Designing a minibinder against a Rhodococcus glyoxalase

The target is a glyoxalase from Rhodococcus.

Target sequence: MSHFPGLSHVAVTVSDVAASTEWYSRLFDASPVLDEDEESGNYHHTVFALDGGMLFGLHTHGDAQVSGAFDEKRTGVDHIAFGCTQDDLASWVSTLDRLGIAHSGIEHAHYGSGISFRDPDNIALEFFAAPA

Starting binder sequence: SRWSPETTLLNMMRFYAMASSPKGQLQVANYFAPKIAEVDVSELSPEEREQFEALKEIFAEIRREAAAQ

Backbone model:
Amino acid sequence: MSHFPGLSHVAVTVSDVAASTEWYSRLFDASPVLDEDEESGNYHHTVFALDGGMLFGLHTHGDAQVSGAFDEKRTGVDHIAFGCTQDDLASWVSTLDRLGIAHSGIEHAHYGSGISFRDPDNIALEFFAAPA
Amino acid sequence: SRWSPETTLLNMMRFYAMASSPKGQLQVANYFAPKIAEVDVSELSPEEREQFEALKEIFAEIRREAAAQ
């Protein structure tokens, strides 16, 4: 009857939402669409709209939040990849360098090419391009 | 790259529903103002166009009320 839907959004928990909002705003070269405290003050959400309209959210959970940096070896999400073309990868390397974000450089495999880097909480991020 | 008119409408609906306060609603209305100006409504179905125009008016009212503050 119907296809399974694609991803609508992704959200990550961050330790310092103001710092991460600034960091992701620089990476995305965009302001968040929504950046508000919940009335209780125990929850905040910052939401970006990415190319194609997919949403990327930053959350904190107040007193309920479990501390600690992201570790991809812990059962859960391993990484998040932003899709681009092979031709775009060099431009993304230049952008990460300009922003002072350490990264892997362009790494090639049979399934595509990628650039790995980390957000302020060590969340594993990637620019990924499928084979040309 | 630009969003399609359909994607713009979808995100107008999503963010309007998501915003929980007058301040949040104003953030959303301000974000979408320039995107609304770029939408080619001829690319929307009649039903989508009706939804788009309704939300466009809602966002304009939010901004107008904030400017009167």

All structures and binding outcomes here are predictions from modeled complexes, not measurements.

Problem: Phe32, in the binder's second helix, grazes target Val33. What does mutating phenylalanine 32 to leucine do to predicted affinity?

Solution: Nothing meaningful. Leucine makes no steady target contact, suggesting that the ring contributes little. The starting design remains the reference, the best binder so far.

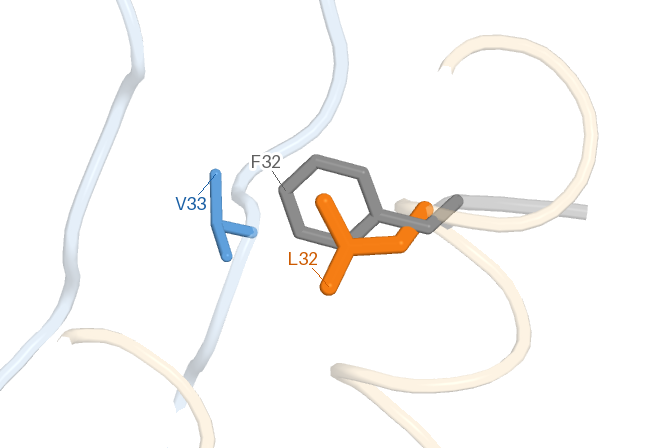
Phenylalanine 32 to leucine beside target Val33, with the old side chain gray, the new one orange and target residues blue. Dashes in these pictures mark polar contacts in a single prediction; a bond that most other predictions lack is treated as absent in the text.

Problem: The binder's loop residue Ala19 and second-helix Gly24 both lightly touch target Leu34 and Glu36. Gain, loss or no change from alanine 19 to lysine plus glycine 24 to phenylalanine?

Solution: A large predicted loss, with no reliable binding pose. Larger side chains may not fit here, though either mutation could be responsible. Neither is kept.

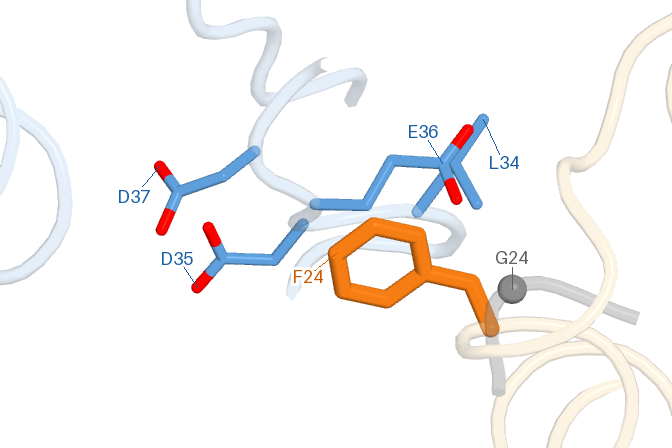
Glycine 24 to phenylalanine, overlaid on the reference's pose, near target Leu34, Asp35, Glu36 and Asp37.

Problem: Asn11, in the binder's first helix, hydrogen-bonds to the backbone of target Gly53. What happens to binding in the asparagine 11 to leucine variant?

Solution: It likely goes up. Leucine packs against Gly53, whose lack of a side chain leaves a surface that nonpolar packing may suit better than a hydrogen bond. This becomes the reference.

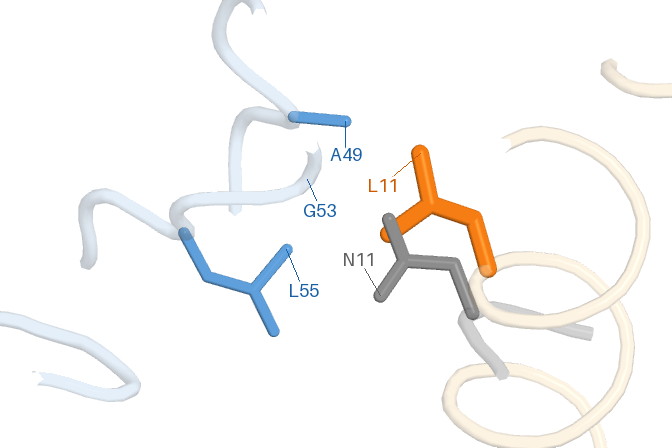
Asparagine 11 to leucine, with target Ala49, Gly53 and Leu55.

Problem: In the binder's first helix, Leu11 rests on target Gly53, and Met18 on target Leu34 and Val47. How would leucine 11 to isoleucine plus methionine 18 to valine change engagement with the target?

Solution: They are predicted to strengthen it. Isoleucine still covers Gly53, valine only brushes the target, and binder Ser21 and Gly24 gain backbone hydrogen bonds to target Glu36. A shorter residue 18 may let that region settle closer, but the mutations' effects cannot be separated. Both enter the reference.

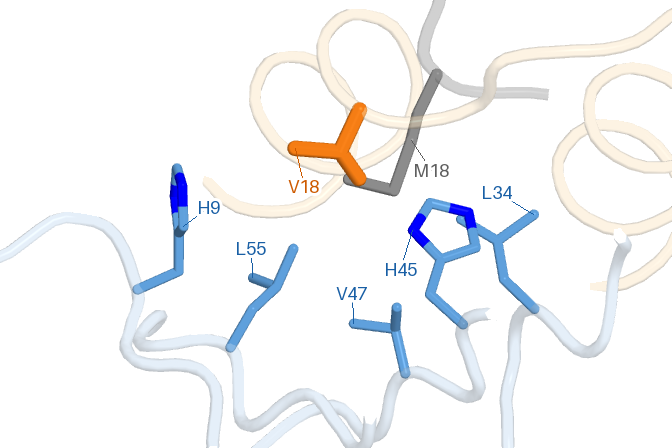
Methionine 18 to valine, with target His9, Leu34, His45, Val47 and Leu55.

Problem: Arg14, in the binder's first helix, hydrogen-bonds to target Ser8 and the Gly53 backbone, and packs against Ser8 and Leu55. What does arginine 14 to serine do to affinity?

Solution: It lowers predicted affinity sharply. Serine keeps only the Leu55 contact, apparently too short to reach either hydrogen-bond partner. Arginine stays.

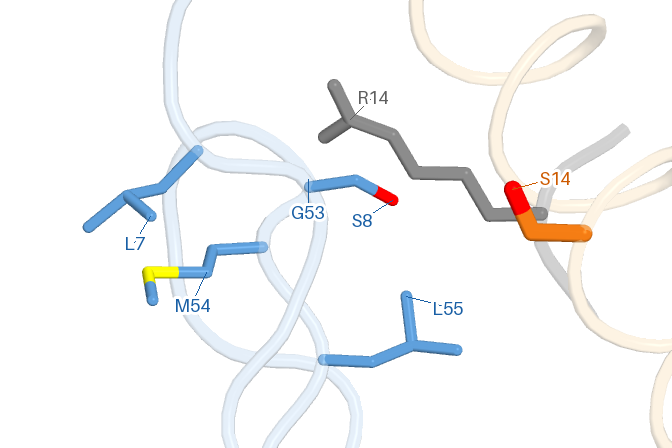
Arginine 14 to serine, with target Ser8, Gly53 and Leu55.

Problem: Binder Arg14 bridges target Ser8 and Gly53 while lying against Leu55. Gain, loss or no change from arginine 14 to glutamine?

Solution: A predicted loss, milder than with serine. Glutamine keeps the Ser8 hydrogen bond and Leu55 packing but misses Gly53. Spanning both partners seems to take arginine's length and multiple hydrogen-bond donors, and the reference stands.

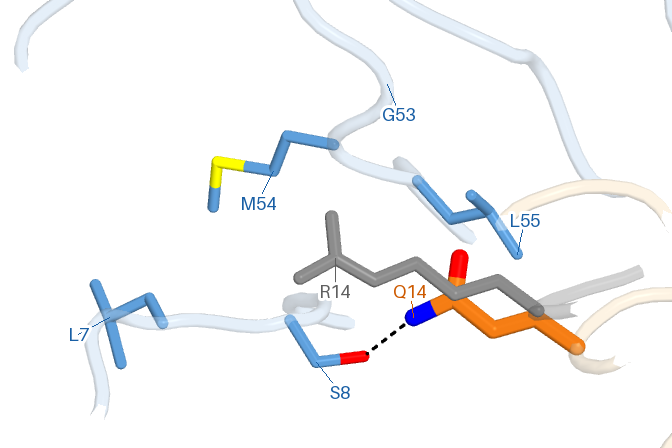
Arginine 14 to glutamine, with target Ser8, Gly53 and Leu55.

Problem: Tyr31, in the binder's second helix, packs against target Val33. What happens to binding in the tyrosine 31 to phenylalanine variant?

Solution: It likely stays put. Phenylalanine makes the same contact, so the hydroxyl appears dispensable. The reference keeps tyrosine.

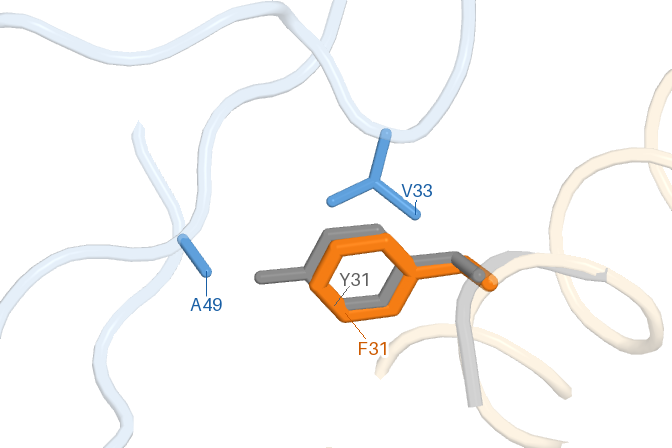
Tyrosine 31 to phenylalanine, with target Val33 and Ala49.

Problem: Phe15, in the binder's first helix, lies on the target's strand residues Val33, Leu34, Val47, Ala49 and Leu55. How would phenylalanine 15 to histidine change engagement?

Solution: It weakens predicted engagement. Histidine touches all of these except Leu34, but burying its polar nitrogens against a hydrophobic patch probably costs energy. The mutation is dropped.

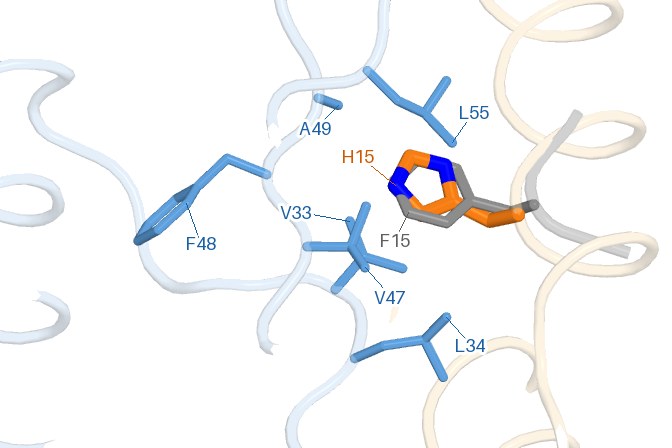
Phenylalanine 15 to histidine, with target Val33, Leu34, Val47, Ala49 and Leu55.

Problem: Binder Ile11 packs against target Gly53. The binder's loop residue Ser20 touches target Glu38 and hydrogen-bonds to Glu36 through both backbone and side chain. What do isoleucine 11 to leucine and serine 20 to arginine together do to affinity?

Solution: They raise predicted affinity. Leucine touches Ala49 as well as Gly53. Arginine keeps the backbone bond to Glu36, packs against Glu36, Glu38 and target Tyr43, and hydrogen-bonds to Tyr43. Positive charge plausibly suits this acidic stretch, though neither mutation can be credited alone. This pair joins the reference.

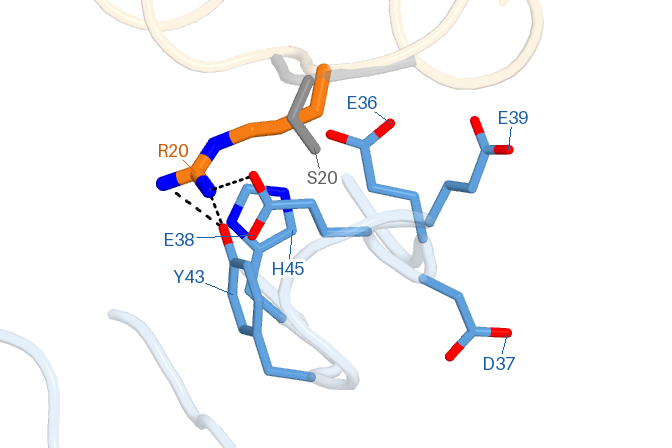
Serine 20 to arginine, with target Glu36, Glu38, Glu39 and Tyr43.

Problem: Binder Phe15 now contacts target Val33, Leu34, Val47, Phe48, Ala49 and Leu55. Gain, loss or no change from phenylalanine 15 to valine?

Solution: No real change is predicted. Valine reaches only Val33, Leu34 and Leu55, so being nonpolar may matter more here than being large. The reference retains phenylalanine.

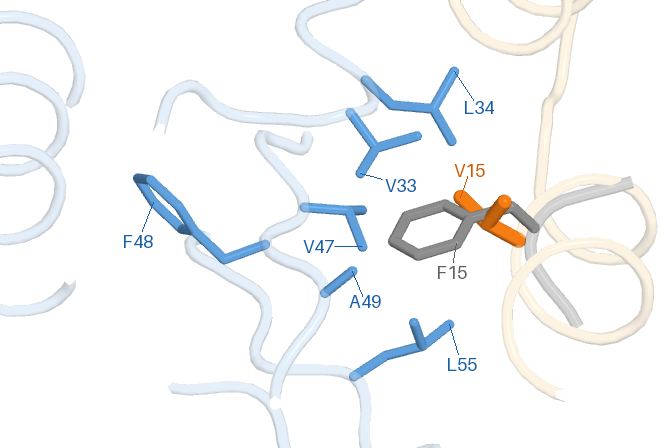
Phenylalanine 15 to valine, with target Val33, Leu34, Val47 and Leu55.

Problem: Binder Phe15 covers that same target patch, from Val33 to Leu55. What happens to binding in the phenylalanine 15 to tyrosine variant?

Solution: It likely goes down. Tyrosine hydrogen-bonds to the target's Gly53 backbone but loses Leu34, Val47 and Phe48, while binder Trp3 and Thr7 also lose contacts. As with histidine, a polar group seems poorly suited to this patch, and the variant is set aside.

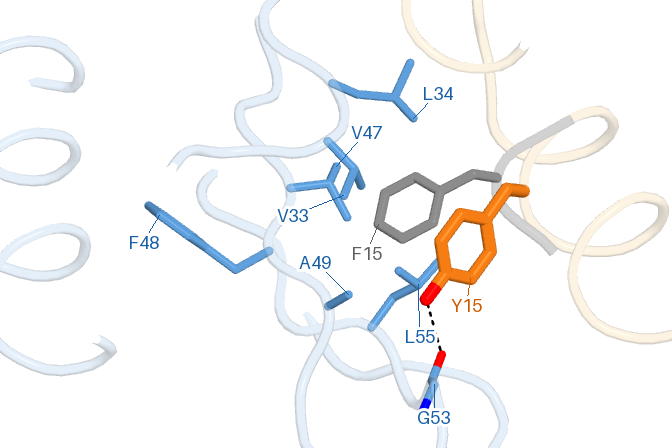
Phenylalanine 15 to tyrosine, with target Val33, Leu34, Val47, Ala49, Gly53 and Leu55.

Problem: Gln27, in the binder's second helix, packs against target Leu34 and hydrogen-bonds to the Asp35 backbone. How would glutamine 27 to asparagine change engagement?

Solution: It greatly weakens predicted engagement, leaving no dependable pose. Asparagine offers the same amide on a chain one carbon shorter, which may put the target backbone out of reach. Glutamine stays.

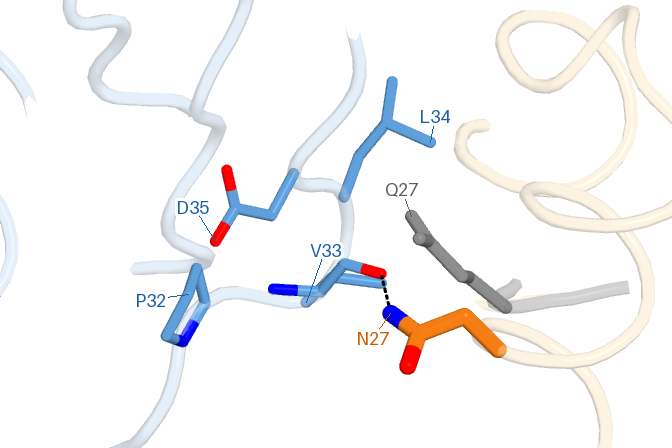
Glutamine 27 to asparagine, with target Val33, Leu34 and Asp35.

Problem: Binder Leu11 sits on target Ala49 and Gly53, while binder Gly24 skims target Leu34 and Glu36. What do leucine 11 to tryptophan and glycine 24 to phenylalanine do to affinity?

Solution: They lower predicted affinity steeply, and the binder finds no convincing pose. Both variants carrying Phe24 fare this way, suggesting crowding there, but neither isolates it, and tryptophan may also be too bulky. The reference is unchanged.

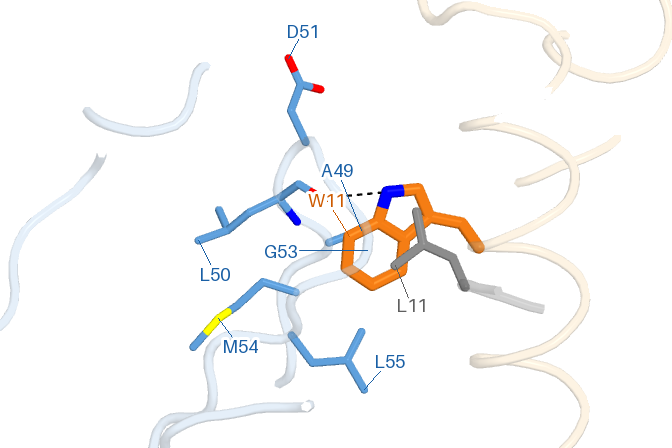
Leucine 11 to tryptophan, with target Ala49, Leu50, Gly53 and Leu55.

Problem: Binder Arg14 still hydrogen-bonds to target Ser8 and Gly53 and packs against Ser8 and Leu55. Gain, loss or no change from arginine 14 to tyrosine?

Solution: A large predicted loss. Like serine, tyrosine keeps only the Leu55 contact. Its rigid ring presumably cannot place a polar group where flexible arginine does, so bulk is no substitute. Arginine is retained.

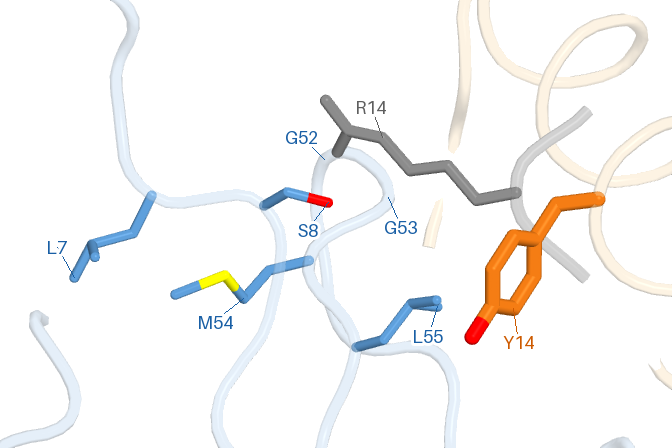
Arginine 14 to tyrosine, with target Ser8, Gly53 and Leu55.

Problem: Binder Leu11 contacts target Ala49 and Gly53, and binder Val18 contacts target Leu55. What happens to binding with leucine 11 to histidine plus valine 18 to methionine?

Solution: It likely goes down. Histidine keeps both contacts and adds a hydrogen bond to the target's Leu50 backbone, and methionine returns to Leu34 and Val47. However, binder Arg20 loses its backbone bond to target Glu36. Polarity at 11, length at 18 or both could be responsible, and neither mutation is kept.

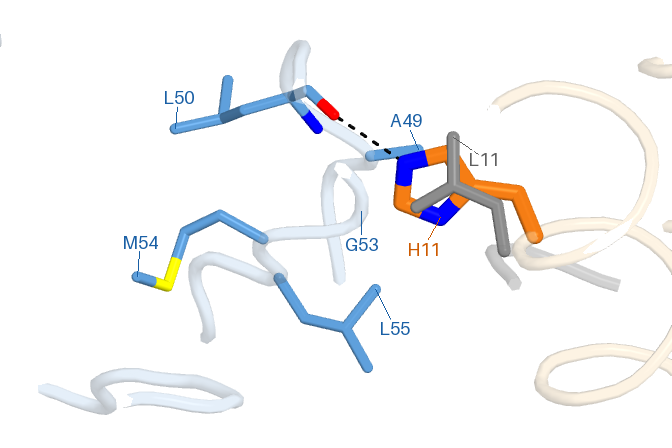
Leucine 11 to histidine, with target Ala49, Leu50, Gly53 and Leu55.

Problem: Met13, in the binder's first helix, has no steady contact with the target. How would methionine 13 to isoleucine change engagement?

Solution: It strengthens predicted engagement, and the variant becomes the reference. Isoleucine makes no steady contact either, so direct interactions do not explain the gain. Binder Arg20 and Ser21 now reach target Glu39, and binder Gly24 regains a backbone bond to Glu36, hinting at an indirect shift in fit.

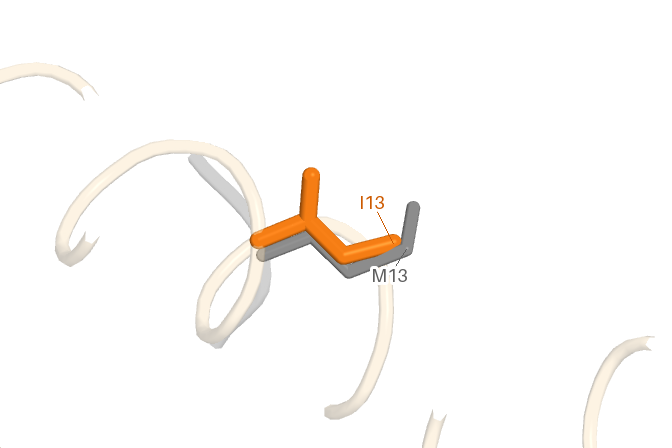
Methionine 13 to isoleucine, with no target residue close enough to be drawn.

That variant is the best overall, with a confidently modeled interface and far better predicted binding than the start. It carries asparagine 11 to leucine, methionine 13 to isoleucine, methionine 18 to valine and serine 20 to arginine.

Final binder sequence: SRWSPETTLLLMIRFYAVARSPKGQLQVANYFAPKIAEVDVSELSPEEREQFEALKEIFAEIRREAAAQ

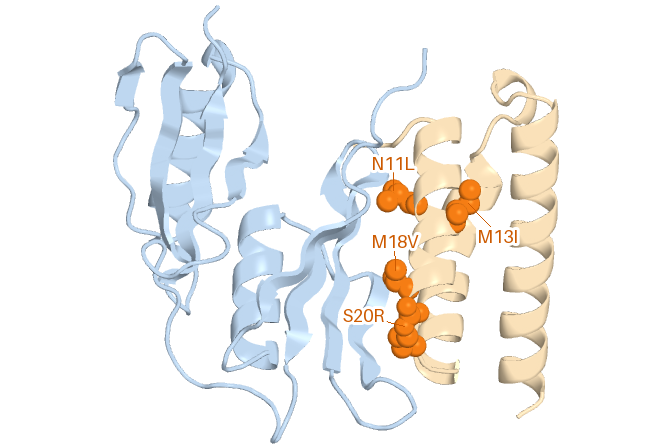
The final complex, with the target pale blue, the binder pale orange and side chains that differ from the start as orange spheres.

For this target, the predictions favor a hydrophobic center held between polar anchors. Binder position 15 suits a nonpolar residue, phenylalanine or valine, over the target's patch around Val33, Leu34 and Leu55. Position 11 suits leucine or isoleucine against target Gly53, and either phenylalanine or tyrosine serves at 31, against target Val33. The anchors are binder Arg14, bridging target Ser8 and Gly53, and binder Gln27, reaching the target's Asp35 backbone.

Binder positions 20, 21 and 24 hydrogen-bond to target Glu36 in the final model. Arginine at 20 and valine at 18 are favored, though each arrives alongside another mutation, and isoleucine at 13 appears to help indirectly.

The predictions argue against replacing Arg14, shortening Gln27 or putting a polar ring at 15. Less certainly, they disfavor bulk at 24, and histidine or tryptophan at 11. On this surface, an added hydrogen bond does not by itself mean better predicted binding.